Client: A tyrosine in one of the target's loops lies against several binder side chains at once. What site is this? The target is a bacterial PDZ domain-containing protein, and the design is an 89-residue minibinder.

Target sequence: MAIAVDKLSAKPEFTKIVAQSNEGKSMGSVKVYVGTIPDYSYSGSGMKISGVKEGGPAEKGGLKAEDIIIKFGENEVKDIYGYMYAMSGYKPGDEVVVIVLRNNEEVPLNITLGSR

Starting binder: DEFEELFEELEKKVEKRAKKILRKAPRTLRKELEKILKKKMKKLEDEMEEVIEENGDEDDIDFVREDLQLLIAIFFKEIKERIKKLKKQ

Predicted structure:
Amino acid sequence: MAIAVDKLSAKPEFTKIVAQSNEGKSMGSVKVYVGTIPDYSYSGSGMKISGVKEGGPAEKGGLKAEDIIIKFGENEVKDIYGYMYAMSGYKPGDEVVVIVLRNNEEVPLNITLGSR
Amino acid sequence: DEFEELFEELEKKVEKRAKKILRKAPRTLRKELEKILKKKMKKLEDEMEEVIEENGDEDDIDFVREDLQLLIAIFFKEIKERIKKLKKQ
Repeated sequence: MAIAVDKLSAKPEFTKIVAQSNEGKSMGSVKVYVGTIPDYSYSGSGMKISGVKEGGPAEKGGLKAEDIIIKFGENEVKDIYGYMYAMSGYKPGDEVVVIVLRNNEEVPLNITLGSR
Repeated sequence: DEFEELFEELEKKVEKRAKKILRKAPRTLRKELEKILKKKMKKLEDEMEEVIEENGDEDDIDFVREDLQLLIAIFFKEIKERIKKLKKQ
């Protein structure tokens, strides 16, 4: 099991951060659900989605396939790590403004985050 | 088991895409890339199993699916970074 140790970058340790918190279920209990489906082939800036879960928070907020998430709340999203880091700052039921690139235009969307 | 079916579904998609990446890689890098892919695939499978174990009592498969899909996205990002490193060596 690899633990990210790079202090200057967000690492893919969102789930590991939750596992390392041995002070009960606080991090695991407050993990949010957005309902995005990542595009595994995209390598540009931001996080491109290939779709959204039907009926989920992303769909309800107006996210669509081919959107590129570039900002999540107050956090810029430059890659999948930035997306996961931004999610960790919220709780279920929070409303967050997500900015996507859609047809090369910035589109602000209001998303109400889900829970388990 | 619903989670076992999810694991297998996603693992098949990962394997298929990984094989495509290997076939498209420069021939001089394929043996080393294959070693890297095998090692990182095992790591990914372990991480996916851990997510399922930690969240299996939740019964919400959509939540677990999102977590697994994020892990898979990270896996492919790391593969792309590793390929860039191999090309510079």

Consultant: That is target Y40, which meets binder R17, I72, A73 and F76. The binder's third helix also covers a hydrophobic patch of target I80, Y81, Y83 and M84, and its E66 hydrogen-bonds to the target backbone at V34, G35 and T36. The structures and outcomes here are all computed, with no affinity measurements behind them. Each trial changes the parent sequence, meaning the best binder so far, and is compared with it.

Client: The first trial combines E47->D, Q69->I and A73->G. E47 has no lasting target contact, Q69 rests on target P38, and A73 sits against target P38, Y40 and I80. What happens?

Consultant: It ranks worse and is dropped. I69 still meets P38 and its backbone hydrogen-bonds to Y40, but G73 only grazes Y40 and I80, and binder E66 loses its bond to T36. Glycine may cost both packing and helix stability, though its effect isn't isolated.

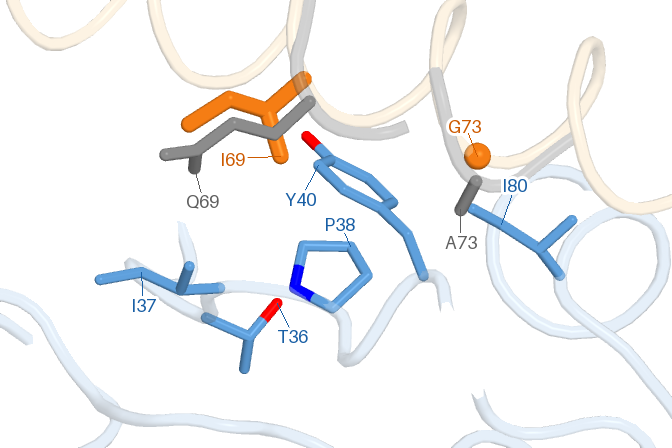
Q69->I and A73->G near target P38, Y40 and I80, with old side chains gray, new ones orange and target residues blue. Here and below, any dashes link polar atoms that lie close in one sampled model; a bond that most other predictions lack is treated as absent in the text.

Client: What about E11->Q, in the first helix, where the glutamate has no steady partner on the target?

Consultant: Predicted affinity is essentially unchanged, so the parent sequence stays. Glutamine finds no partner either, suggesting that this charge matters little to the interface.

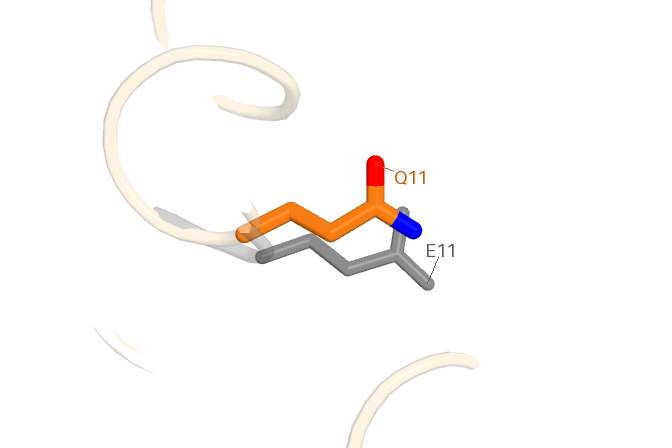
E11->Q, with no target residue close enough to draw.

Client: And Q69->V alone, replacing the glutamine that lies on target P38?

Consultant: That ranks far worse and is discarded. The binder can't be placed with confidence, so there are no contacts to interpret. Valine is shorter, nonpolar and branched next to the backbone, which suits helices poorly; any of these could contribute.

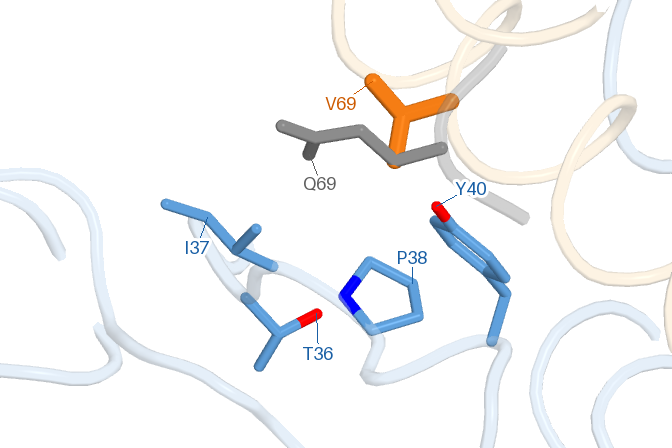
Q69->V beside target T36, I37, P38 and Y40.

Client: Binder K80 touches target S41 and hydrogen-bonds to the backbone of Y40, S41 and Y42. How does K80->R fare?

Consultant: Predicted affinity increases, and R80 joins the parent sequence. In a shifted pose, arginine bonds to the backbone of Y40 and Y42 and leans on target S43. Its broad guanidinium group may fit this loop's carbonyls better than lysine's amine does.

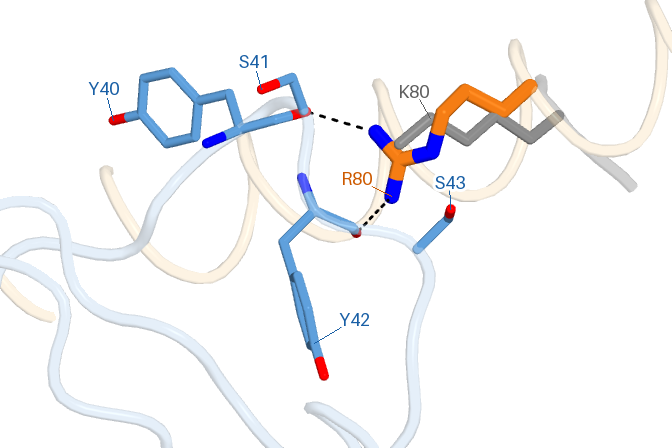
K80->R alongside target Y40, S41, Y42 and S43.

Client: Next come I52->V, Q69->H and K77->H. I52 makes no regular target contact, Q69 meets target P38, and K77 now touches only target Y81.

Consultant: The variant ranks about level and isn't adopted. H69 contacts target I37 and P38 and hydrogen-bonds to Y40, while H77 reaches target D79, I80 and Y81. Binder E66 loses its T36 bond, so gains and losses may cancel.

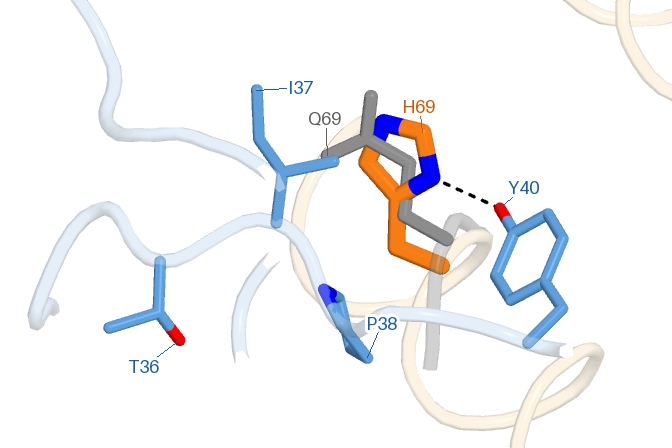
Q69->H with target T36, I37, P38 and Y40.

Client: What of Q69->L, L70->Y and F76->P? On the target, Q69 touches P38, L70 nestles among I80, Y83 and M84, and F76 lies against Y40.

Consultant: The set is predicted to destabilize the complex and is left behind. The binder takes a different pose, with L69 on target I80 and Y81, and Y70 against target G28, S29, V30, M84, Y85 and S88. P76 holds no steady contact. Proline may distort the helix, or tyrosine may not fit leucine's place, but the causes can't be separated.

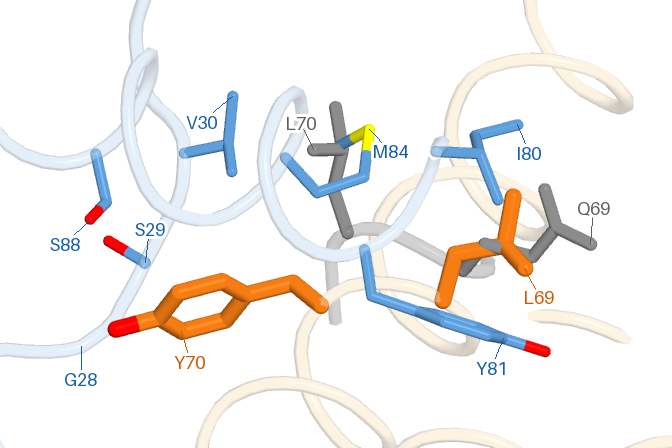
L70->Y and Q69->L near target V30, I80, Y81 and M84, with the old binder laid onto the new pose.

Client: Binder K40, in the second helix, has no persistent contact with the target. What does K40->Q do?

Consultant: The ranking hardly moves, and the parent sequence keeps its lysine. The pose shifts, but glutamine doesn't engage the target either, which probably explains the result.

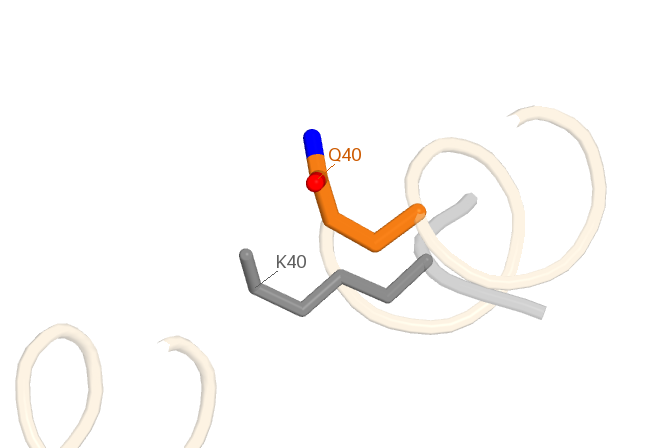
K40->Q in the binder, with no target residue near enough to show.

Client: Then D62->E, E66->M and L70->F. D62 touches target Y33 and forms a salt bridge with K53, E66 bonds to the target backbone from V34 to T36, and L70 sits in the hydrophobic patch.

Consultant: Predicted affinity decreases, so none is kept. E62 retains the salt bridge, and F70 reaches further, to target M27, P38 and M87. M66 touches target M27, Y33 and R116, but the backbone hydrogen bonds are gone. Their loss plausibly outweighs the added packing, although the other changes may share the blame.

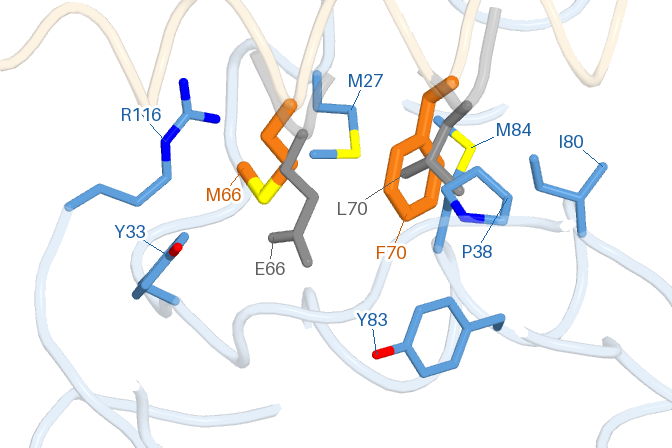
L70->F and E66->M among target M27, Y33, Y83, M84 and R116.

Client: How about K43->R, I72->R and E81->L? Of these binder residues, only I72 has a steady contact, with target Y40.

Consultant: Predicted affinity decreases sharply, and the parent sequence stands. No reliable pose emerges, so contacts can't explain it. A long, charged side chain may suit the Y40 ring less well than isoleucine, but that is only a guess.

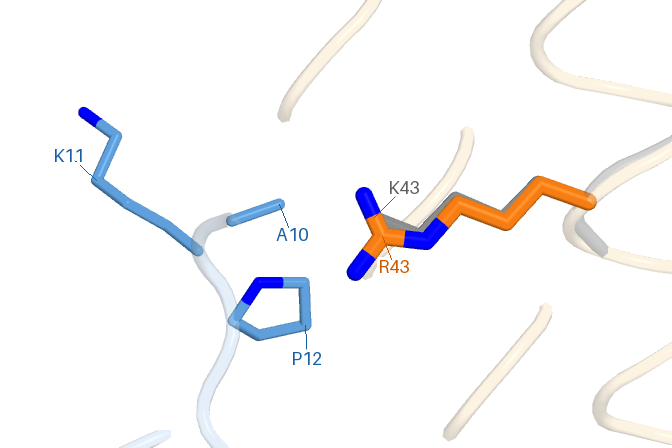
K43->R near target A10, K11 and P12, with the variant laid onto the earlier design's pose.

Client: What does K77->H do by itself, given that the lysine touches target Y81?

Consultant: It ranks much the same and isn't carried forward here. Histidine spreads over target D79, I80 and Y81, while binder Q69 slips off P38, perhaps an even trade.

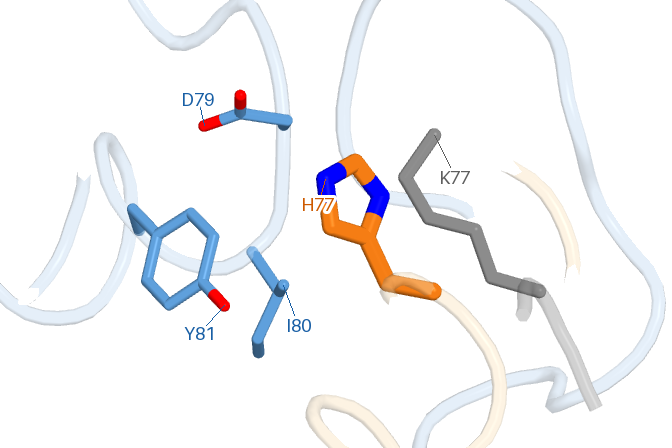
K77->H next to target D79, I80 and Y81.

Client: And D62->G, at the aspartate that rests on target Y33 and pairs with K53?

Consultant: This change is predicted to destabilize the complex, so D62 stays. Glycine scarcely reaches Y33 and cannot form the salt bridge. Binder F63 also leaves Y33, and E66 loses its T36 bond. The aspartate seems to hold this end of the helix in place, though glycine's flexibility could matter too.

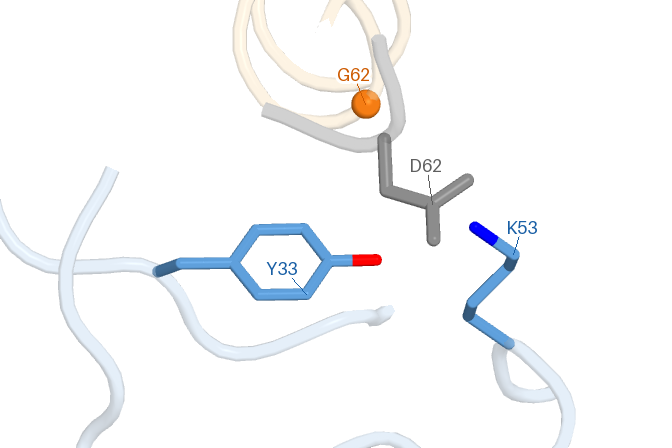
D62->G beside target Y33 and K53.

Client: Now K40->Q, F75->Y and K77->H together. Binder K40 and F75 lack steady target contacts, and K77 meets target Y81.

Consultant: The combination ranks better and becomes the parent sequence. The pose shifts, and H77 contacts target D79, I80 and Y81, while Q40 and Y75 have no firm partners. K40->Q and K77->H are each neutral alone, which points to F75->Y or a joint effect. The contacts don't settle which.

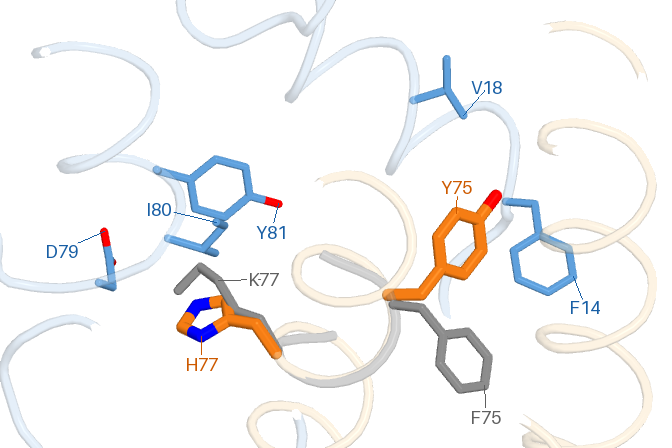
K77->H and F75->Y near target F14, V18, D79, I80 and Y81, with the old binder laid onto the new pose.

Client: What follows from D67->Q, E78->D and K85->R? At this stage D67 forms a salt bridge with target R116, E78 touches and hydrogen-bonds to target Y81, and K85 has no regular partner.

Consultant: Together they are predicted to stabilize the complex, and all three are kept. Q67 gives up the salt bridge and lies against target M27, D78 preserves both interactions with Y81, and R85 remains unengaged. Binder D59 now rests on R116, and F63 trades target S115 for K31 and V32. The helix may simply sit better, but no single change can take the credit.

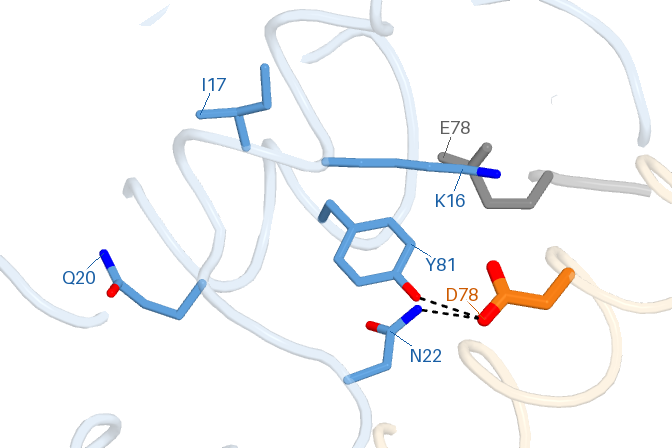
E78->D with target K16, I17, Q20, N22 and Y81.

Client: With binder H77 lying over target D79, I80 and Y81, what comes of H77->Y?

Consultant: Predicted affinity holds roughly steady, and histidine stays. Tyrosine keeps those neighbors and adds a hydrogen bond to D79. Such a bond may bring little when water can satisfy the same groups.

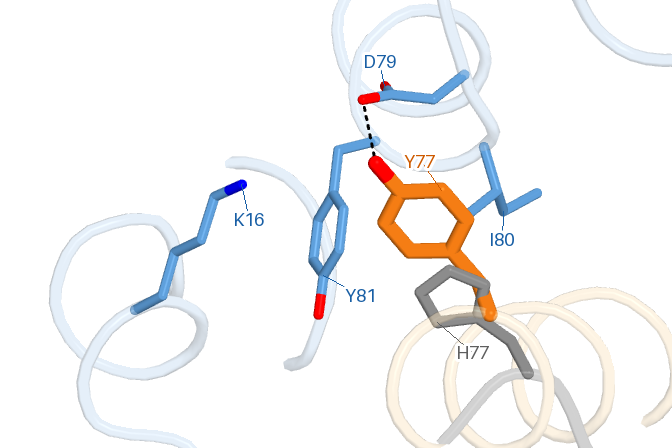
H77->Y near target K16, D79, I80 and Y81.

Client: Consider I72->E, K84->S and R85->W. I72 leans on target Y40, K84 just brushes target S43, and R85 has no lasting contact.

Consultant: The variant ranks worse and is set aside. E72 still touches Y40 and hydrogen-bonds to it, S84 has no partner, and W85 reaches target P12. Elsewhere, binder D59 loses its packing and salt bridge with target R116 as D60 moves against that arginine, and binder R80 swaps target S41 for S43. The lost salt bridge or the charge beside Y40 could be responsible.

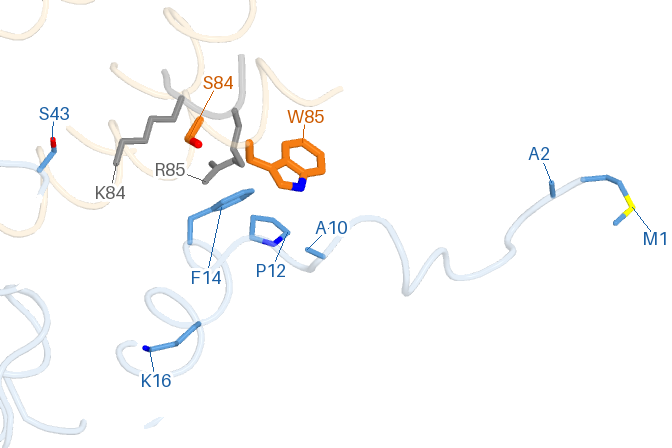
R85->W and K84->S near target P12, F14, K16 and S43.

Client: Binder F63 is surrounded by target K31, V32, Y33 and R116. What about F63->Y?

Consultant: There is no real difference in rank, so phenylalanine remains. Tyrosine hydrogen-bonds to the backbone of target V30 and keeps the old neighbors except K31, while binder D62 gains packing against K53. The aromatic ring common to both probably does most of the work.

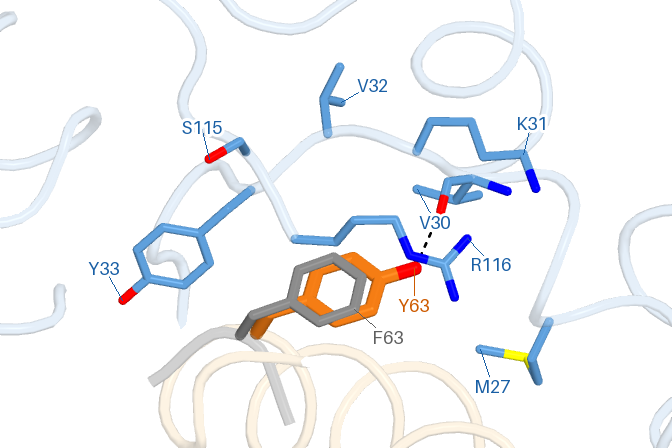
F63->Y among target V30, K31, V32, Y33 and R116.

Client: And I74->A, where the isoleucine touches target I80, Y81 and M84?

Consultant: Predicted affinity is little altered, and the parent sequence keeps I74. Alanine still meets I80 and Y81 but not M84, and binder F76 and R80 lose their packing on target Y40 and S41, respectively. The contacts don't explain why those losses cost so little.

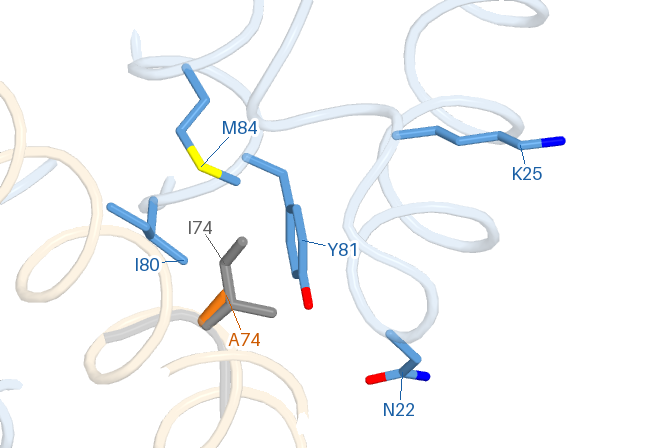
I74->A beside target I80, Y81 and M84.

Client: Which design is the best overall?

Consultant: It carries K40->Q, D67->Q, F75->Y, K77->H, E78->D, K80->R and K85->R. It ranks far better than the starting binder, and its interface is predicted with confidence.

Final binder: DEFEELFEELEKKVEKRAKKILRKAPRTLRKELEKILKKQMKKLEDEMEEVIEENGDEDDIDFVREQLQLLIAIYFHDIRERIKRLKKQ

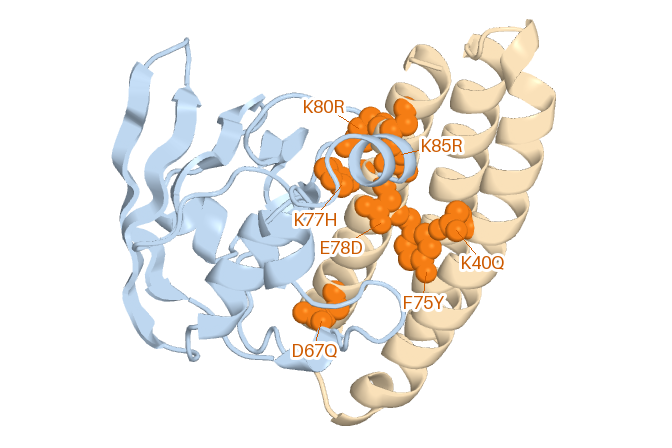
The whole final complex, with the target pale blue, the binder pale orange and side chains that differ from the start as orange spheres.

Client: So what does this target want from a binder?

Consultant: The predictions favor a helix with a hydrophobic middle and polar anchors at both ends. At one end, an acid at binder position 62 pairs with target K53, an aromatic ring at 63 lies between target Y33 and R116, and glutamate at 66 bonds to the target backbone. At the other, arginine at 80 is preferred to lysine for holding the backbone of the target's Y40 loop, the only gain traced to a single change.

In between, binder L70, A73 and I74 cover the hydrophobic patch, although 74 tolerates alanine, and binder I72 and F76 rest on target Y40. Position 69, over target P38, appears to prefer a polar residue such as glutamine or perhaps histidine. Position 77, beside target Y81, accepts lysine, histidine or tyrosine.

The predictions argue against glycine at 62 and especially valine at 69. Less certainly, because these come in combinations, they disfavor methionine at 66, other aliphatic residues at 69, aromatic rings at 70, a charge at 72, glycine at 73 and proline at 76. An extra hydrogen bond at 63 or 77 brings no clear predicted gain, so preserving the anchors and the packing between them comes first.